# Tuning a minibinder against a Mesorhizobium DUF4102 protein

The target is a DUF4102 domain-containing protein from Mesorhizobium sp.

Target sequence: MAHGESAVKITKRTVDAVKANGTDFYVFDSELIGFGIRVRSTGAMSYIVRYRAGSGRSAPVKRVTIAKVGKVTPDQARDVADITRVAEIRGGRLS

Starting binder: QDDDEDEKLSIALIEMLTLLKDGKGLSAETIKKLKTEFLEYIEKNGFSDEQKEIAIKFFEVIFDIVEREKKQ

Predicted complex (target, then binder):
């Protein structure tokens, strides 16, 4: 089970404080459900968003990589994540 | 590898979102041009059908938000 099940407000400060520990894990945002950081064992970090692709509890959960940390700000990543979740609500049954 | 393609899409979405936010006062015509150019980019850059659907829906949400803010 991934260590990153804890929730924390993702800010530049939070991101700068993340330390690789030889495992893959996630840090999830306390403000936006599904938004987080994937930390790889190598130390590479990427913003991600997790959402259900469709309606209902049985709809598959998808995880989309937004961008590497450092390529975009946490606020930019959160905005993309937020809009992706809204788009899922509006048209989650498109395919 | 798949992460690189997702990142390419996300960066394009972020750039478009930044332009729309920084460009308050952009005309509806300019916003429509940006939408058209963005969709052409998505079509020509080898994104999967699923990624294209995300991009289209993403832009529709952004467009609705921008339209609502202009009516304030």
């Amino acid at each position: 089970m991934a260590h990153g099940e804890s929730a924390v407000k993702i800010t530049k400060r939070t991101v700068d404080a993340v330390k690789a520990n030889g495992t893959d894990f996630y840090v999830f945002d306390s403000e936006l459900i599904g938004f987080g950081i994937r930390v790889r064992s190598t130390g590479a970090m990427s913003y991600i968003v997790r959402y259900r692709a469709g309606s209902g509890r049985s709809a598959p959960v998808k995880r989309v990589t937004i961008a590497k940390v450092g390529k975009v700000t946490p606020d930019q990543a959160r905005d993309v994540a937020d809009i992706t979740r809204v788009a899922e609500i509006r048209g989650g049954r498109l395919s | 590898q798949d992460d690189d393609e997702d990142e390419k899409l996300s960066i394009a979405l972020i750039e478009m979102l930044t332009l729309l936010k920084d460009g308050k006062g952009l005309s509806a015509e300019t916003i429509k041009k940006l939408k058209t150019e963005f969709l052409e980019y998505i079509e020509k850059n080898g994104f999967s059908d699923e990624q294209k659907e995300i991009a289209i829906k993403f832009f529709e949400v952004i467009f609705d938000i921008v339209e609502r803010e202009k009516k304030q």

All structures and binding outcomes here come from computational prediction, not from measurement.

## 1. What do I14L, L17Y and I62R do?

The starting binder is our template, the best design so far. Its I14 rests on target V72, Q76 and V80, L17 on target D79 and I83, and I62 on target I83.

Prediction: affinity is lower, and the mutant has no reliable pose. Reshaping two hydrophobic contacts while putting a charge beside target I83 may disturb the packing. The template stays.

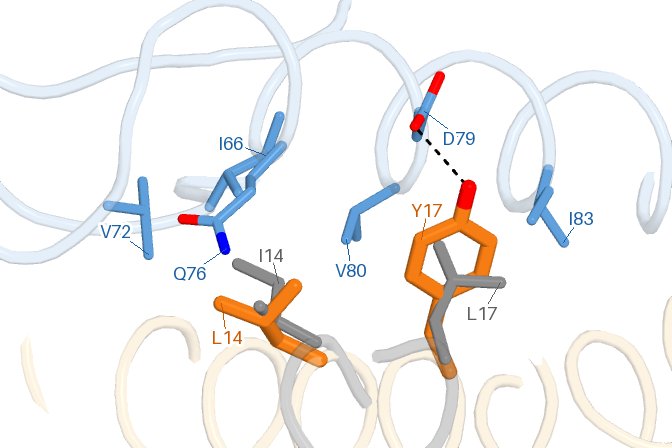
I14L and L17Y near target V72, Q76, D79, V80 and I83, with old side chains gray, new ones orange and target residues blue. The close-ups each come from a single predicted structure, whose polar contacts are dashed; the text follows the consensus of the predictions, so the two can differ.

## 2. What happens with E50A, E53D and D64I?

Binder E50 forms a salt bridge with target K62, and D64 forms one with target R90. E53 has no lasting contact.

Prediction: computed binding is essentially unchanged, so the template stands. A50 loses contact, I64 only grazes target R90, and D53 sits near the like-charged target E88. Both salt bridges appear dispensable here, perhaps because water competes for exposed charges.

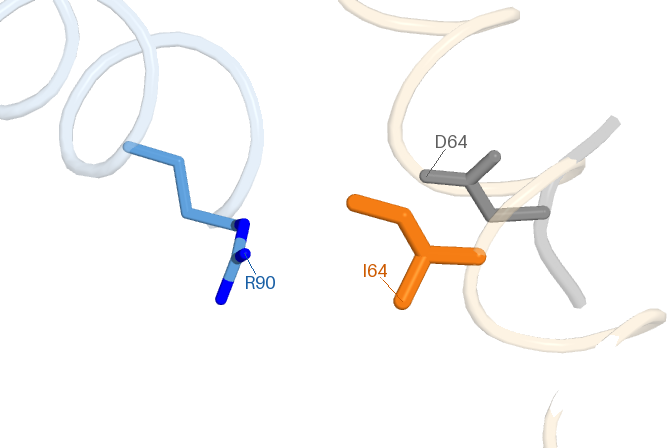
D64I beside target R90.

## 3. How does the binder take D6L, I14K and D64Q?

Binder D6 leans on target T65, I14 covers target V72, Q76 and V80, and D64 pairs with target R90.

Prediction: affinity is far lower, with no dependable pose, and the swaps are dropped. The previous mutant tolerated losing D64's charge, so suspicion falls elsewhere, especially on placing a charged lysine against two target valines.

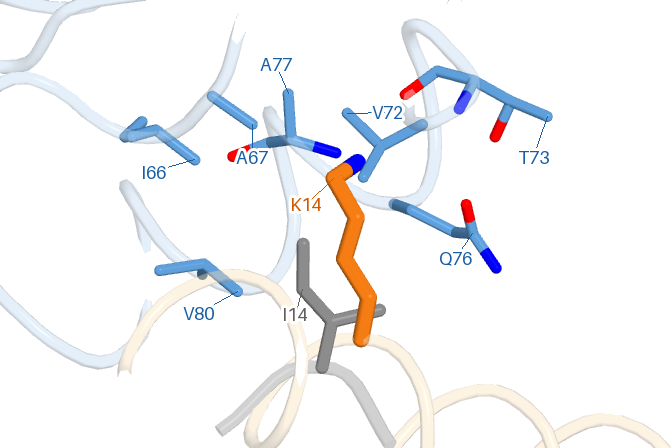
I14K, laid onto the template's pose, near target V72, Q76 and V80.

## 4. What about E7I, K21T and I62F?

Binder E7 packs against target A67 and holds target K68 through both a backbone hydrogen bond and a salt bridge. K21 pairs with target D79, and I62 touches target I83.

Prediction: computed binding goes down sharply, and the pose is uncertain. Isoleucine can make neither of E7's polar bonds, a plausible cause, though the other swaps may contribute. We keep the template.

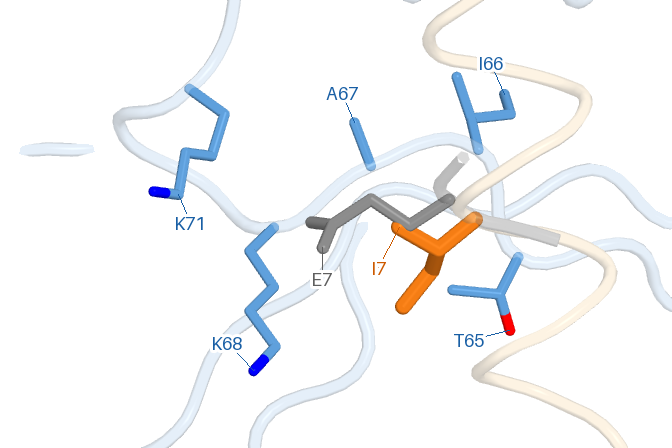
E7I near target A67, K68 and K71.

## 5. Where do E7L, I14Y and V61L lead?

Binder E7 grips target A67 and K68, while I14 meets target V72, Q76 and V80. On helix 3, V61 nestles against target I83, V86 and A87.

Prediction: a large drop in affinity leaves the template in place. No convincing pose emerges. The mutant gives up E7's polar bonds and enlarges two hydrophobic side chains that may already fill their space.

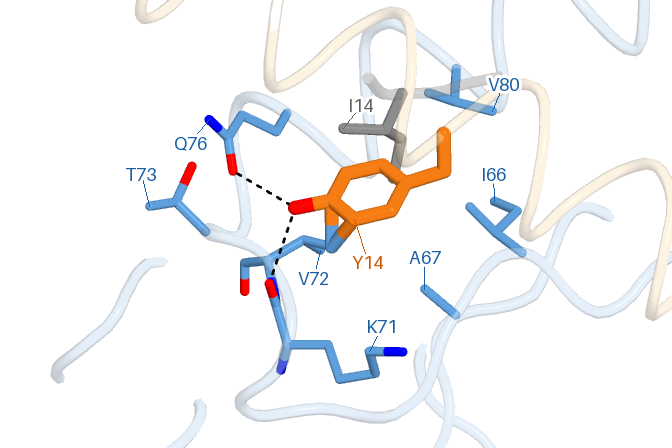
I14Y near target V72, Q76 and V80.

## 6. What comes of D6N, L17M and I62M?

Binder D6 lies against target T65, L17 against target D79 and I83, and I62 against target I83.

Prediction: affinity is much higher, and this mutant becomes the template. N6 brushes target T65 and I66, M17 packs on target D79, and M62 keeps the contact with target I83. These contacts do not explain the gain. Flexible methionines may fit more comfortably, or removing a charge from the binder's acidic N-terminus may help.

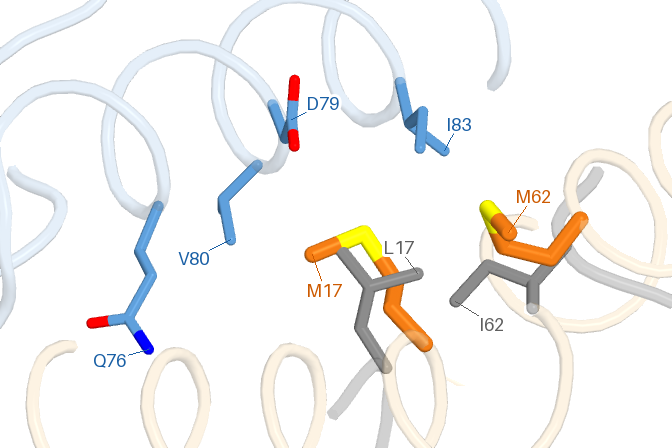
L17M and I62M near target Q76, D79, V80 and I83.

## 7. What do M17R, I65M and E67I change?

Binder M17 rests on target D79, I65 just reaches target I83, and E67 makes no steady contact.

Prediction: computed binding goes down, so none is kept. R17 forms a salt bridge with target D79, but binder K21 loses its own, making this a trade. M65 still only grazes target I83, and I67 finds no partner. The contacts leave the decline unexplained.

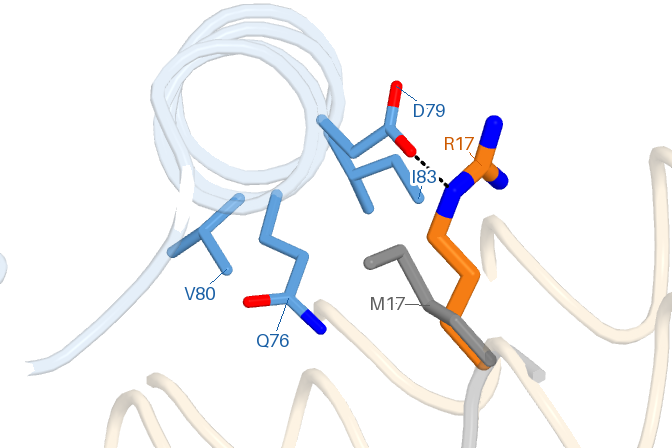
M17R near target D79, V80 and I83.

## 8. How do N6A, K57R and E60P fare?

Binder N6 lightly touches target T65 and I66, K57 lies on target A87 and G91, and E60 skims target R90.

Prediction: affinity is lower, and the template holds. A6 packs on target T65, R57 retains only target G91, and P60 loses contact. Target V80 exchanges binder F58 for S10. Proline lacks the backbone hydrogen a helix uses, so P60 may distort helix 3 just before V61.

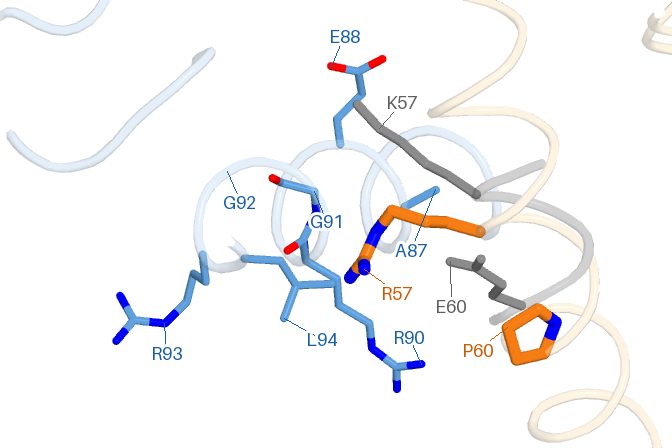
K57R and E60P near target A87, R90 and G91.

## 9. What follows from E7V, F58Y and V61E?

Binder E7 contacts target A67, K71 and the K68 backbone. F58 packs on target V80 and I83, and V61 on target I83, V86 and A87.

Prediction: computed binding goes down, and we discard the mutant. Y58 hydrogen-bonds to target E88, and E61 gains a salt bridge with target R90. However, V7 loses the backbone bond, binder D4 and E50 lose their salt bridges, and binder E69 approaches the like-charged target D79. The new bonds probably cannot offset those costs.

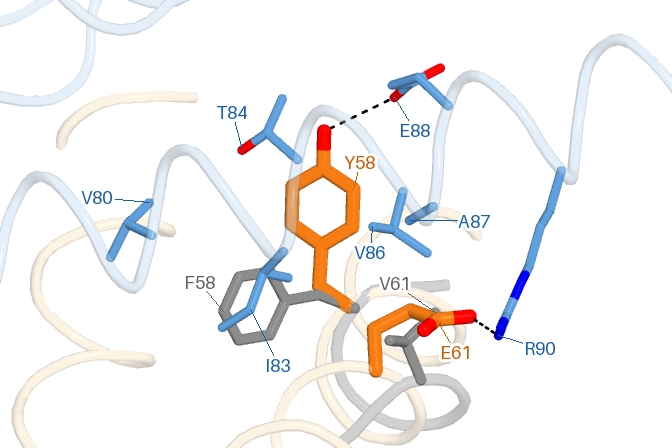
V61E and F58Y near target I83, V86, A87, E88 and R90.

## 10. What is the effect of M17R, F58R and I65M?

Binder M17 touches target D79, F58 covers target V80 and I83, and I65 has only a glancing contact with target I83.

Prediction: affinity is higher, giving us a new template. R17 takes over the target D79 salt bridge from binder K21. R58 lies along target I83 and T84, and M65 packs on target D82, I83 and V86. Binder S10 gains target V80, while E50 loses its salt bridge.

Mutant 7 also carried M17R and I65M, with E67I in place of F58R. Perhaps replacing the rigid ring lets helix 3 settle and M65 engage, though omitting E67I could also matter.

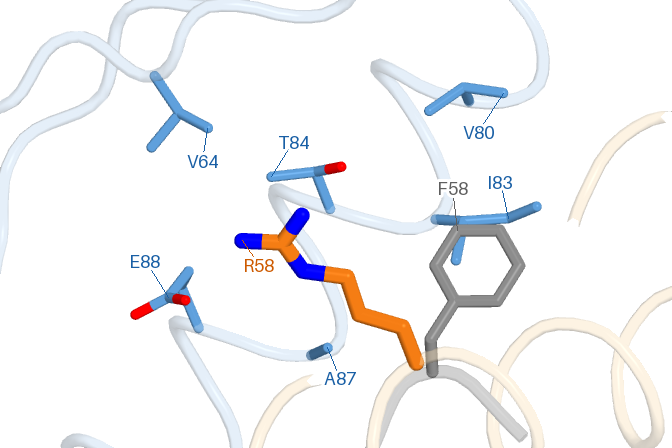
F58R near target V80, I83 and T84.

## 11. How do E7P, K57P and R58K play out?

Binder E7 packs on target A67 and K71 and bonds with target K68. K57 touches target A87, and R58 rests on target I83 and T84.

Prediction: computed binding goes down steeply, with no trustworthy pose, so the template remains. Either proline could strain its helix, and P7 also removes the polar bonds to target K68.

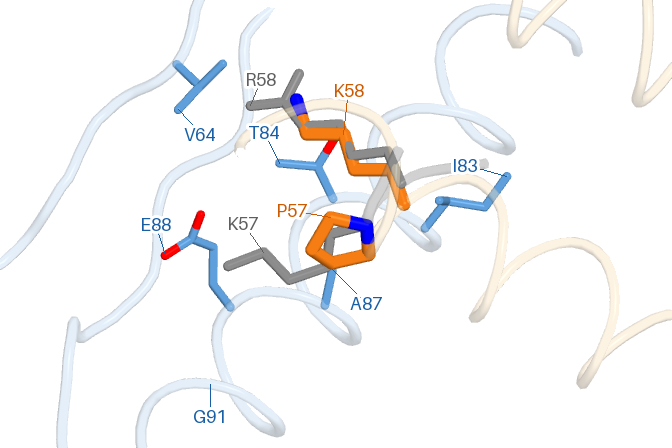
R58K and K57P near target I83, T84 and A87.

## 12. What do E7D, R17Y and R68S bring?

Binder E7 holds target A67, K68 and K71, and R17 pairs with target D79. Binder R68 sits near target R90, another positive charge.

Prediction: affinity is much lower, and the swaps are set aside. D7 keeps both bonds to target K68 but loses target K71. Y17 touches target D79 without a salt bridge, and S68 makes no contact. Binder D3 also lets go of target T65, and S10 of target V80. The shorter aspartate or bulky tyrosine may shift helix 1.

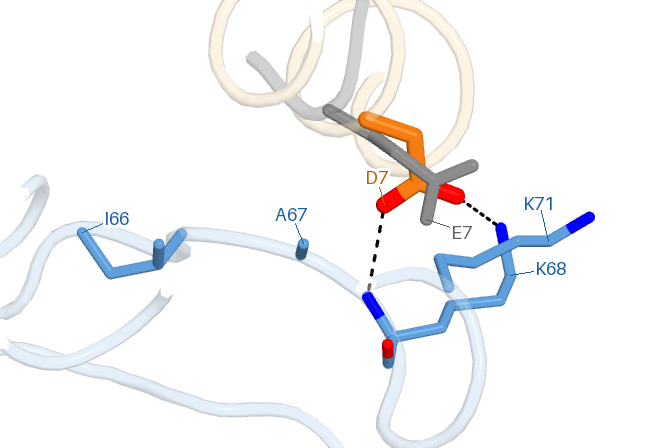
E7D near target A67, K68 and K71.

## 13. What happens with K57P, R58K and K71A?

Binder K57 packs on target A87, and R58 on target I83 and T84. The binder's own K71, in a loop, has no steady contact.

Prediction: computed binding goes up, and the mutant takes over as template. P57 grazes target A87, K58 keeps target I83 and T84, and A71 stays clear, so the contacts offer no obvious reason. Mutant 11 shared two of these swaps, which points to E7P as its likely problem.

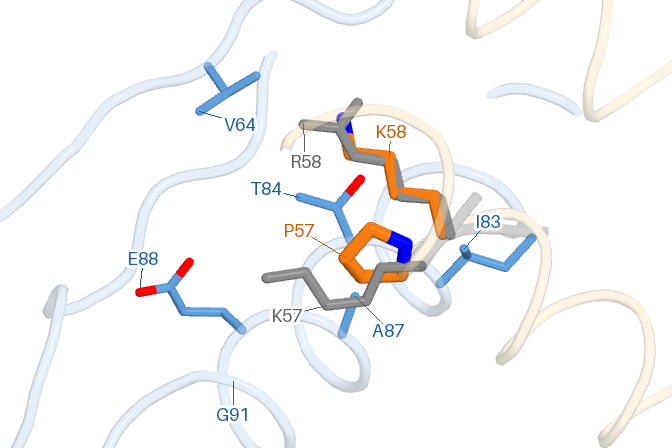
R58K and K57P beside target I83, T84, A87 and E88.

## 14. What about E15K, K32R and D64E?

Binder E15 and K32 have no lasting target contacts, while D64 pairs with target R90.

Prediction: affinity is lower, leaving the template as it is. E64 preserves the salt bridge, K15 and R32 find no partners, and binder E7 picks up target K71. Nothing in these contacts accounts for the loss.

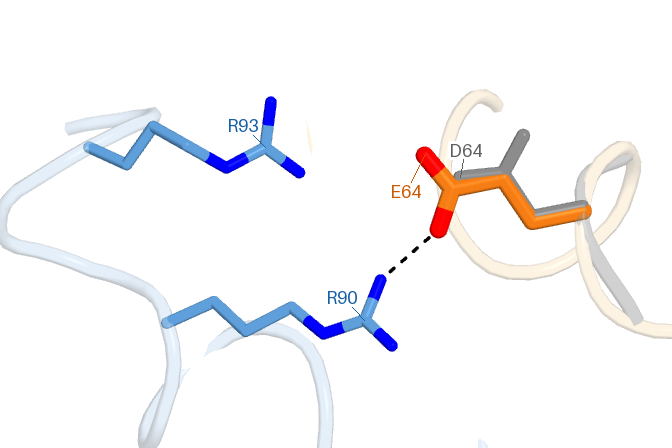
D64E near target R90 and R93.

## 15. Where do N6S, E7Q and R17W take us?

Binder N6 skims target V64, T65 and I66. E7 packs on target A67 and bonds with target K68, and R17 pairs with target D79.

Prediction: computed binding goes down a long way, no pose is convincing, and we stay with the template. Neutral glutamine and tryptophan cannot form the two salt bridges, which may loosen helix 1 at both sites.

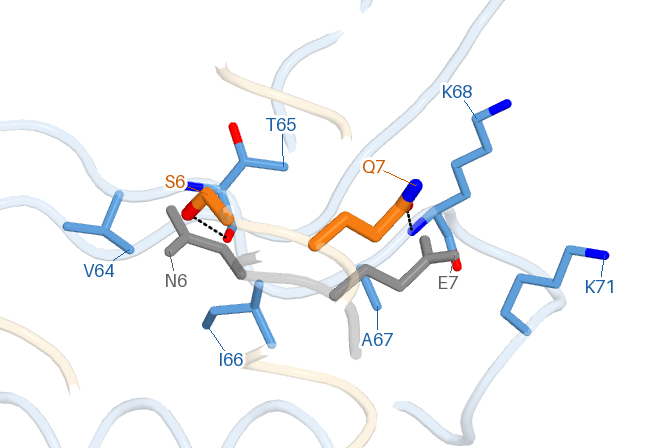
E7Q and N6S near target T65, I66, A67 and K68.

## 16. What do D4V, R17K and M62I do?

Binder D4 pairs with target K68, R17 both packs and pairs with target D79, and M62 touches target I83.

Prediction: affinity is lower, so the template is retained. K17 keeps the salt bridge without the packing, and I62 still meets target I83. V4 loses contact. Binder E7 gains target K71 but loses its salt bridge to target K68, and M65 releases target I83 and V86. Weaker contacts on both helices probably add up.

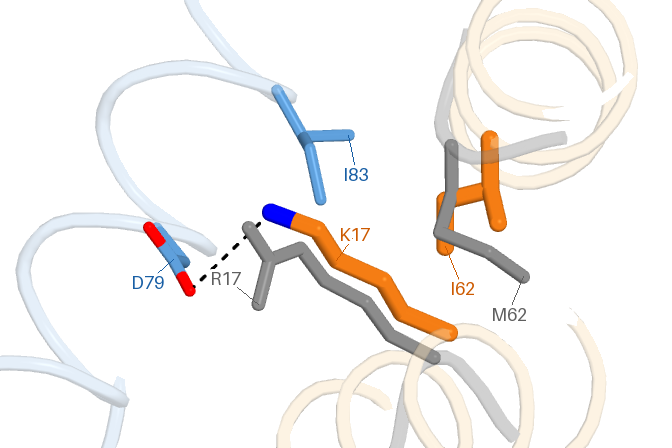
R17K and M62I near target D79 and I83.

## What this target wants

The best design is mutant 13, which carries D6N, L17R, K57P, F58K, I62M, I65M and K71A. Its modelled interface is confident, and its predicted affinity is far higher than the starting binder's.

Final binder: QDDDENEKLSIALIEMRTLLKDGKGLSAETIKKLKTEFLEYIEKNGFSDEQKEIAIPKFEVMFDMVEREKAQ

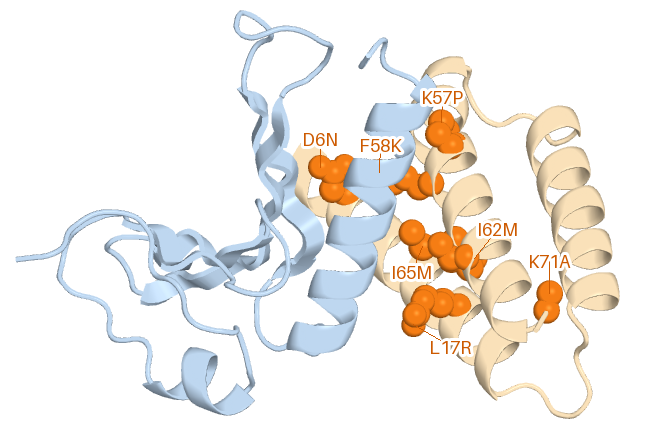
The final complex, with the target pale blue, the binder pale orange and side chains that differ from the start as orange spheres.

The swaps came in groups, so advice on single positions is an inference. On binder helix 1, the predictions favor E7 bonding to the side chain and backbone of target K68, supported by D4, with D3 and S10 holding target T65 and I66. They also favor I14 against target V72 and V80, and a long, flexible residue at 17, arginine in the best design, facing target D79.

On helix 3, they favor packing around target I83 and V86, using a compact V61, methionines at 62 and 65, and a long lysine or arginine at 58. The binder's salt bridges from E50 and D64 seem less important.

Avoid replacing binder E7 or I14, or putting an aromatic ring at 17, since every such mutant has lower predicted affinity. Proline is tolerated at 57 but suspect at 7 and 60.